Side-chain changes in a minibinder against a bacterial substrate-binding protein

The target was a bacterial transporter substrate-binding domain-containing protein.

Target sequence, possibly a single domain: YYSNKLQFIAPKATKDFKTDAAYLKGKVSGAQRATLAGTYLEDKLPETEAKLYDTQENAYLDLTSGRLDGMLADKYVQYEWLKSKDGSAYEFKGD

Starting minibinder: SNDEILEFLENLWRENGGYKEFLEGEYPSISAIEAVVAGAVYAREELRKEGLVEEVFKILDKREEDVTEEERELLRKYFDIFMKGARKFLKENQ

The two are predicted to dock like this:
Amino acid sequence: YYSNKLQFIAPKATKDFKTDAAYLKGKVSGAQRATLAGTYLEDKLPETEAKLYDTQENAYLDLTSGRLDGMLADKYVQYEWLKSKDGSAYEFKGD
Amino acid sequence: SNDEILEFLENLWRENGGYKEFLEGEYPSISAIEAVVAGAVYAREELRKEGLVEEVFKILDKREEDVTEEERELLRKYFDIFMKGARKFLKENQ
């Protein structure tokens, strides 16, 4: 029907990355504008500094350049990107 | 090898002036990508302790000609911390 869940990704090197509001406070979290993920960051995680992007690809570029602590998106979209060479140093975080 | 990856990263920094292009460069292997990301994570966390993350990335968004010597010194600090993180990652994953 719709995507069953949104899921964070962040660097494998950030072993303690958590998805609760206390951890995400002061972190910079990315998402695509006008998606369920972007709306979720703005509405449900006001503690994080949300950066919203016109395209998912622009969010990934900022993630890989070190400008984001992590990013939220549809699990299916994230899964496909994680298979790519650019996504090889990243993994799902949280549940 | 780890030494080859670290030498690659040092040379990439030298050739690109240690700015935006360094972080967005193409890398010869997945291990080099992982080392870059680990370096970036480490540097970001260390700079966060000093409140310098946004300042560093503002400088990285400038054209090289617009970067002052004082700002260039902060970028050298960023690079030094970045390389410490990359070295730590490579040792821990060997």
């Amino acid at each position: 029907y719709y995507s069953n869940k949104l899921q964070f990704i962040a660097p494998k090197a950030t072993k303690d990355f958590k998805t609760d509001a206390a951890y995400l406070k002061g972190k910079v979290s990315g998402a695509q504008r006008a998606t369920l993920a972007g709306t979720y960051l703005e509405d449900k995680l006001p503690e994080t500094e949300a950066k919203l992007y016109d395209t998912q690809e622009n969010a990934y570029l900022d993630l890989t350049s070190g400008r984001l602590d992590g990013m939220l998106a549809d699990k299916y979209v994230q899964y496909e990107w994680l298979k790519s060479k650019d996504g090889s140093a990243y993994e799902f975080k949280g549940d | 090898s780890n030494d080859e990856i670290l030498e690659f990263l040092e040379n990439l920094w030298r050739e690109n002036g240690g700015y935006k292009e360094f972080l967005e460069g193409e890398y010869p292997s997945i291990s080099a990508i992982e080392a870059v990301v680990a370096g970036a994570v480490y540097a970001r966390e260390e700079l966060r302790k000093e409140g310098l993350v946004e300042e560093v990335f503002k400088i990285l968004d400038k054209r090289e000609e617009d970067v002052t010597e004082e700002e260039r010194e902060l970028l050298r600090k960023y690079f030094d911390i970045f390389m410490k993180g990359a070295r730590k990652f490579l040792k821990e994953n060997q």

All structures and binding effects were computed rather than measured.

The first variant was Ile30→Asn/Val37→Tyr/Arg48→Trp, all in the binder's helix 3. Ile30 had touched target Ser88, and Val37 target Pro11, Ala89 and Tyr90, while Arg48 lay against target Lys27 and formed a salt bridge with target Asp69. In the prediction, these changes seemed to hurt binding badly, and the starting design remained the incumbent. No reliable complex emerged; crowding at position 37 and the missing salt bridge were plausible causes.

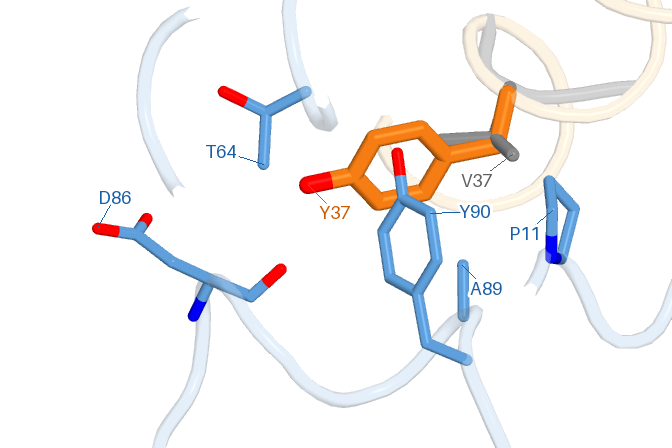
Val37→Tyr overlaid on the incumbent's pose near target Pro11, Ala89 and Tyr90, with the old side chain gray, the new one orange and target residues blue. Throughout, dashed lines are the polar contacts of just the one model drawn; the text follows the consensus of the predictions, so the two can differ.

Val37→Leu/Phe57→Leu altered the same valine and a helix 4 ring that rested on the target loop at Gly66 and Arg67. Predicted binding was severely impaired. The binder could not be placed with confidence. Both replacements were hydrophobic, suggesting that shape mattered at one or both sites.

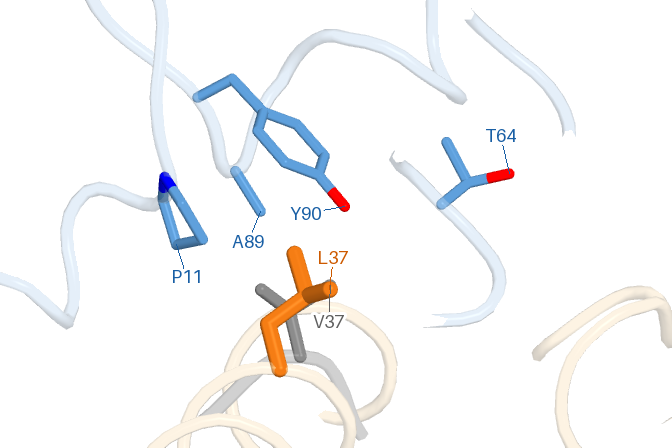
Val37→Leu beside target Pro11, Thr64, Ala89 and Tyr90.

Val41→Pro/Glu92→Lys replaced a helix 3 valine touching target Pro11, Ala13 and Thr14, and a helix 5 glutamate with no consistent partner. For this binder, the pair was predicted to hinder binding greatly. No dependable pose resulted, perhaps because proline, which lacks a backbone amide hydrogen, disrupted helix 3.

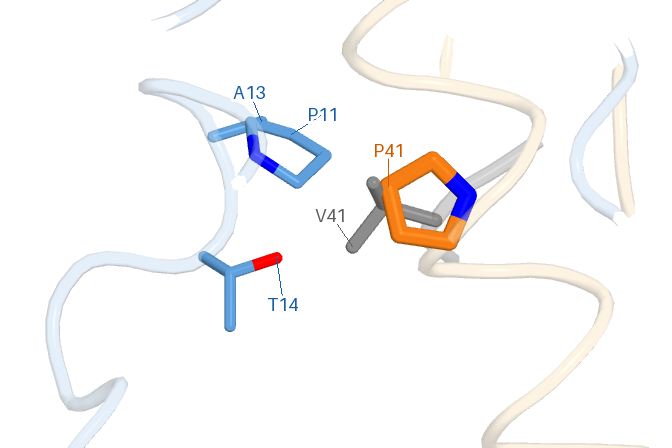
Val41→Pro on the incumbent's pose, with target Pro11, Ala13 and Thr14.

Arg48→Lys/Phe57→Arg changed the binder's partners for target Asp69 and Arg67. The modelled effect was a large loss of binding, with the docking left uncertain. Lysine kept the charge but shortened the reach, while the new arginine may have been repelled by target Arg67.

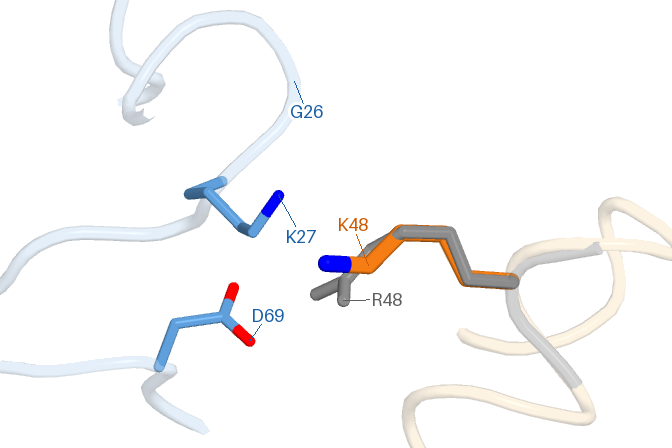
Arg48→Lys on the incumbent's pose, with target Gly26, Lys27 and Asp69.

Val37→Ile/Val41→Met/Asp61→Tyr enlarged both valines beside target Pro11 and replaced a helix 4 aspartate salt-bridged to target Arg67. Binding was computed to be much weaker. Without a trustworthy structure, overpacking and the loss of the charge pair were both possible explanations.

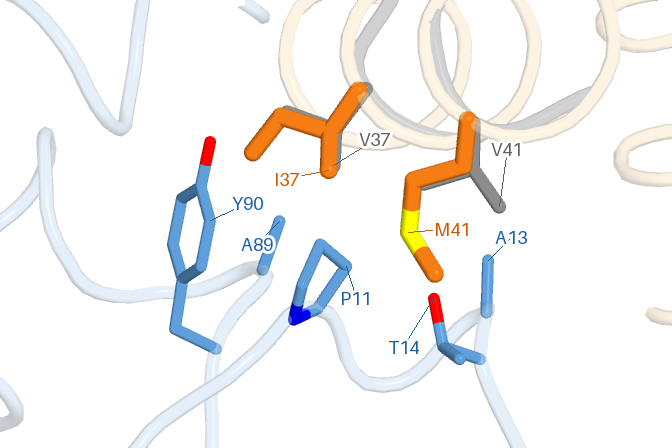
Val37→Ile/Val41→Met on the incumbent's pose, near target Pro11, Ala13 and Tyr90.

In Leu23→Phe/Glu34→Ser, the helix 2 leucine had only grazed target Thr64 and Ser65, while the helix 3 glutamate lay against target Ala89. The pair was predicted to help binding and became the incumbent. Phe23 settled against target Ser65, whereas Ser34 hardly reached target Ala89. The broad ring may have filled a gap, though trimming the glutamate could also have contributed.

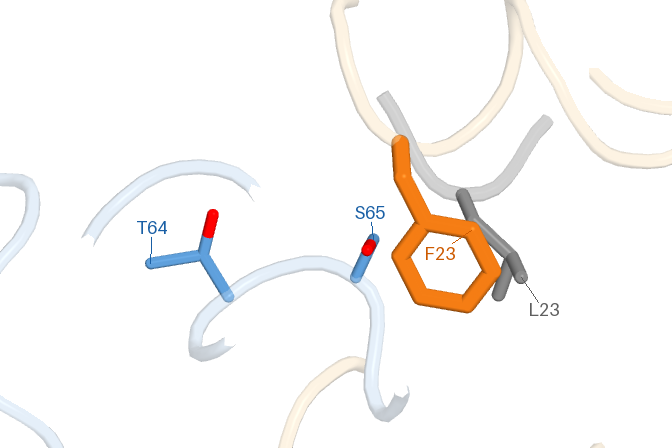
Leu23→Phe beside target Thr64 and Ser65.

Next came Ile33→Asn/Val37→Ala/Leu60→Met. In helix 3, Ile33 had touched target Lys85 and Val37 the target patch around Tyr90; Leu60, in helix 4, brushed target Arg67. The changes seemed to help predicted binding, and all three were carried forward. Asn33 and Met60 kept their predecessors' contacts, while Ala37 retained only target Tyr90. No added contact explained the gain, but a smaller residue at 37 may have let the helix sit more comfortably.

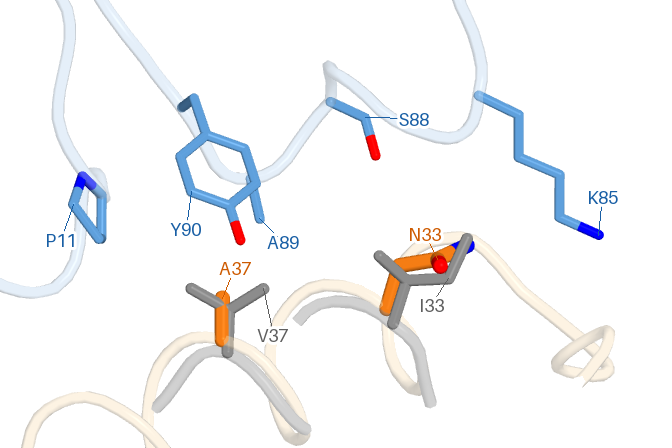
Ile33→Asn/Val37→Ala with target Pro11, Lys85, Ala89 and Tyr90.

Arg44→His/Arg48→Gly/Asp61→Asn involved three charged residues. Arg44, in helix 3, had hydrogen-bonded to the backbone of target Gly66 and, like Arg48, paired with target Asp69; Asp61 paired with target Arg67. Modelled binding was heavily impaired. No credible complex formed, probably because these largely neutral replacements could not sustain the salt bridges.

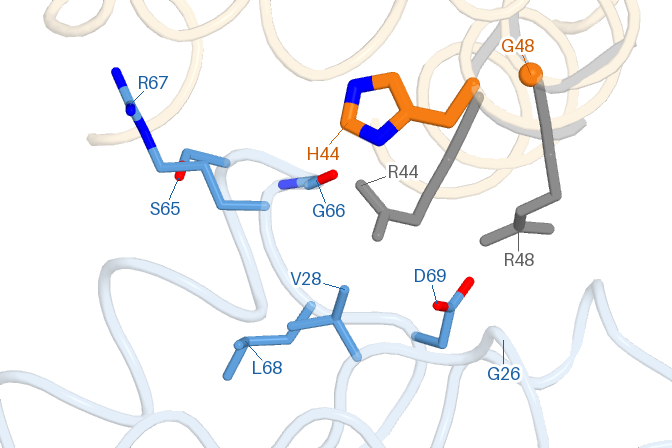
Arg44→His/Arg48→Gly on the incumbent's pose, near target Gly66, Arg67 and Asp69.

Phe23→Tyr/Ala37→Arg revisited the residues resting on target Ser65 and Tyr90. For this binder, the pair was expected to hinder binding severely, and its placement was unreliable. A long, charged arginine at 37 seemed the likelier problem, although the added hydroxyl at 23 was not tested alone.

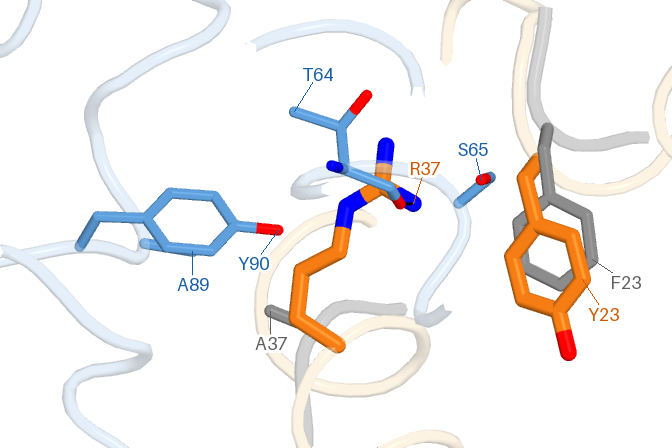
Phe23→Tyr/Ala37→Arg with target Thr64, Ser65, Ala89 and Tyr90.

Ser34→Tyr/Arg48→Phe put rings in place of a serine skimming target Ala89 and an arginine paired with target Asp69. The prediction showed much poorer binding. Tyr34 hydrogen-bonded to target Lys12 and the backbone of target Ser88, and lay against target Ser88 and Ala89, but Phe48 found no lasting partner. The lost salt bridge may have outweighed these gains, even though binder Glu45 also ceased to sit near the like-charged target Asp69.

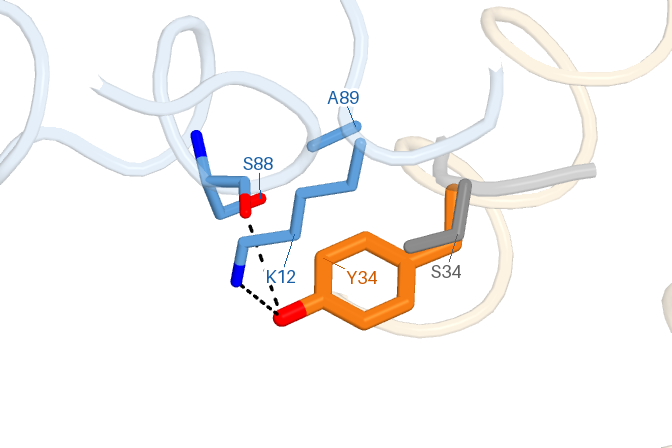
Ser34→Tyr with target Lys12, Ser88 and Ala89.

Asn33→Trp/Phe57→Tyr changed the residues lying on target Lys85 and on target Gly66 and Arg67. Predicted binding was impaired. Trp33 touched target Lys85 and Asp86, and Tyr57 kept the ring's packing while hydrogen-bonding to the backbone of target Ser65 and Gly66. Binder Tyr27 lost its backbone hydrogen bond to target Lys85. These contacts did not clearly explain the decline; removing water from the new hydroxyl may have cost more than its bonds repaid.

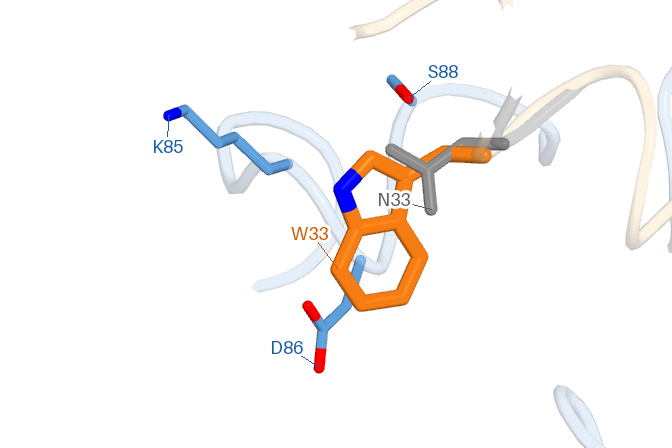
Asn33→Trp beside target Lys85, Asp86 and Ser88.

Ala38→Trp/Val41→Glu altered helix 3 where Ala38 just reached target Ala13 and Val41 touched target Pro11 and Ala13. The pair was computed to hinder binding greatly, leaving no well-defined complex. This nonpolar patch probably accommodated either the bulky ring or the charge poorly.

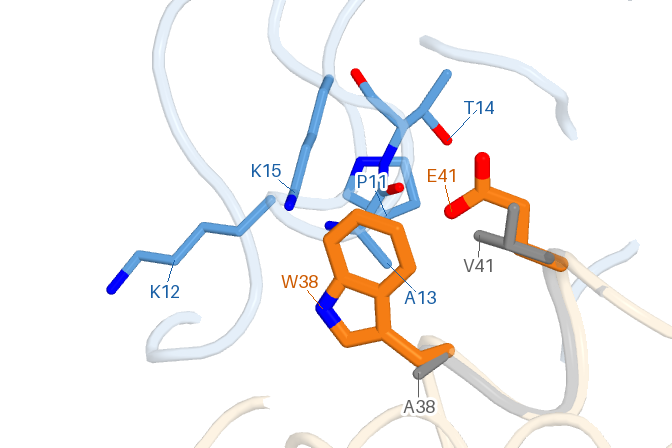
Ala38→Trp/Val41→Glu on the incumbent's pose, along target Pro11 through Lys15.

Phe23→Val/Phe57→Leu substituted aliphatic side chains for the rings on target Ser65, Gly66 and Arg67. In the model, this seemed to hurt binding badly. No convincing pose was found, and the smaller side chains may have covered this stretch less well than flat rings.

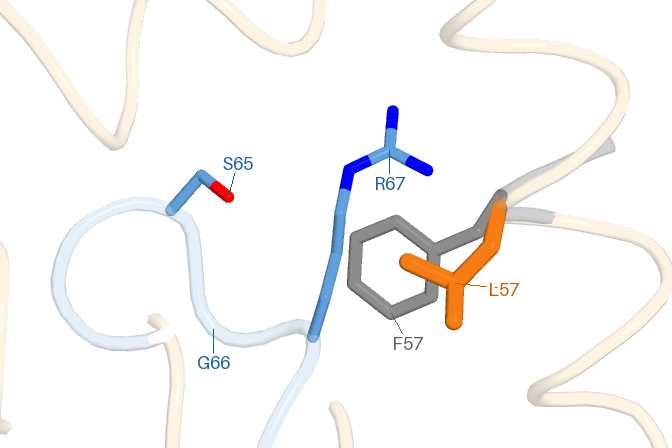
Phe57→Leu on the incumbent's pose, with target Ser65, Gly66 and Arg67.

Arg48→Ala/Glu54→Tyr/Phe57→Asn replaced a partner of target Asp69, a helix 4 glutamate near the like-charged target Glu49, and the ring on target Gly66 and Arg67. Binding was predicted to be sharply reduced, and the geometry was unresolved. Any relief of repulsion was presumably too small to offset losing the salt bridge and ring.

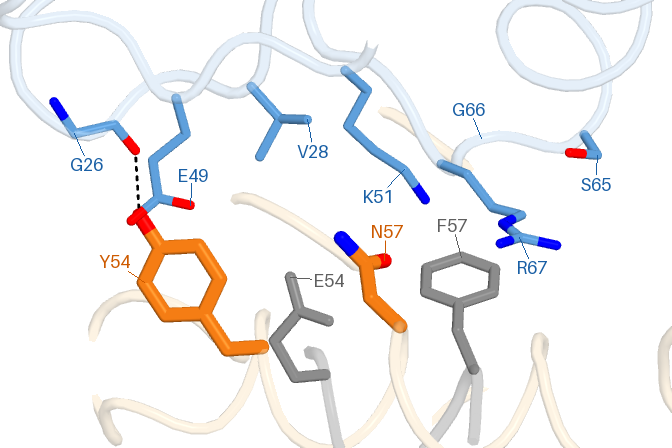
Glu54→Tyr/Phe57→Asn near target Glu49, Lys51, Gly66 and Arg67.

Ala38→Pro/Val41→Thr/Glu54→Trp changed the two residues facing target Ala13 and the glutamate near target Glu49. For this binder, the combination was predicted to hinder binding strongly. The new contacts could not be established, but proline may have distorted helix 3, and threonine would have brought a hydroxyl to a nonpolar site.

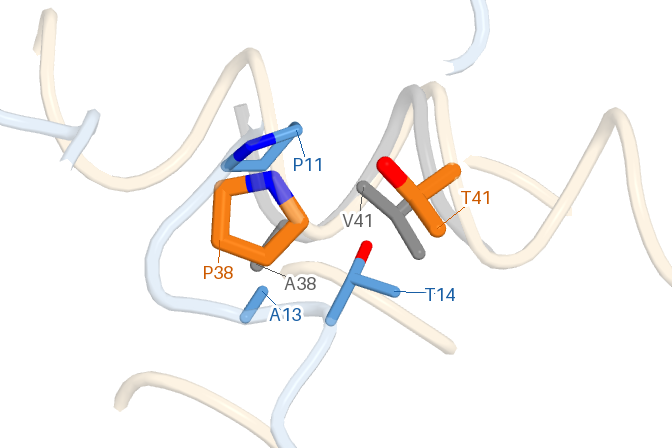
Ala38→Pro/Val41→Thr on the incumbent's pose, with target Pro11, Ala13 and Thr14.

Arg44→Tyr/Glu54→Asn exchanged the arginine bonded to target Gly66 and Asp69 and, again, the glutamate near target Glu49. Computed binding fell steeply, with no secure docking arrangement. Tyrosine could not supply arginine's charge, which was the likelier cause.

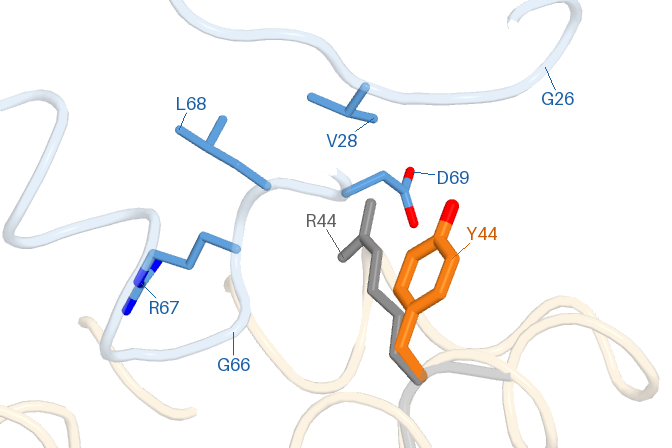
Arg44→Tyr on the incumbent's pose, near target Gly66, Arg67 and Asp69.

Ile30→Leu/Asn33→Tyr changed helix 3 residues touching target Ser88 and Lys85, respectively. Predicted binding was improved, and this variant became the incumbent. Leu30 shifted onto target Lys85, and Tyr33 lay against target Lys85 and Asp86. Together they may have covered the lysine's long hydrocarbon stem better. Binder Tyr27 again lost its backbone hydrogen bond to target Lys85, suggesting that this bond was dispensable.

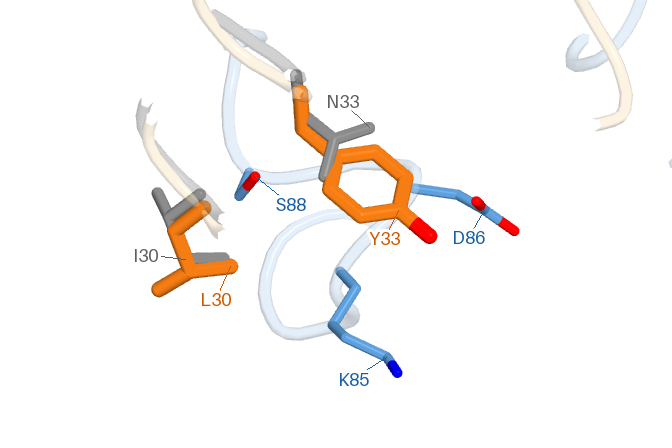
Ile30→Leu/Asn33→Tyr with target Lys85, Asp86 and Ser88.

That variant was the best overall, with a confidently modelled interface and far better predicted binding than the starting design. It carried Leu23→Phe/Ile30→Leu/Ile33→Tyr/Glu34→Ser/Val37→Ala/Leu60→Met.

Final sequence: SNDEILEFLENLWRENGGYKEFFEGEYPSLSAYSAVAAGAVYAREELRKEGLVEEVFKIMDKREEDVTEEERELLRKYFDIFMKGARKFLKENQ

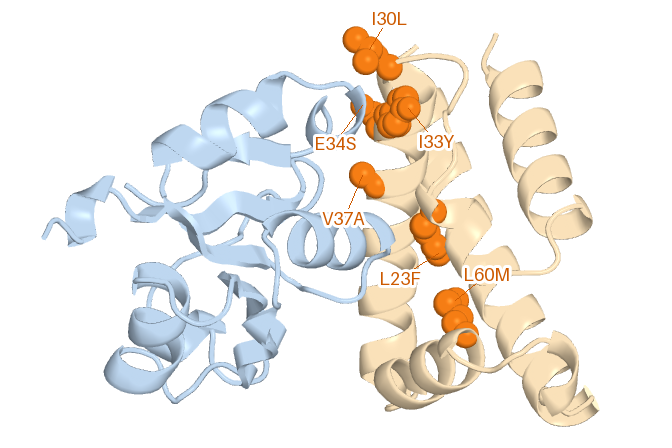
The final complex, with the target pale blue, the binder pale orange and side chains differing from the start as orange spheres.

Because every variant combined changes, the preferences of individual positions remained inferences. Along the target stretch from Ser65 to Asp69, the predictions favored flat rings and complementary charges: phenylalanine at binder positions 23 and 57, arginine at 44 and 48 facing target Asp69, and aspartate at 61 facing target Arg67. Against target Pro11, Ala13 and Tyr90, they favored compact nonpolar side chains, with alanine at binder position 37 and valine at 41. Around target Lys85 and Asp86, they favored binder Leu30 together with Tyr33.

The predictions disfavored variants that enlarged binder position 37, put proline into helix 3, made position 41 polar, replaced Phe57 or gave up a salt bridge. Neither extra hydrogen bonds nor the removal of a like-charge pairing rescued such variants.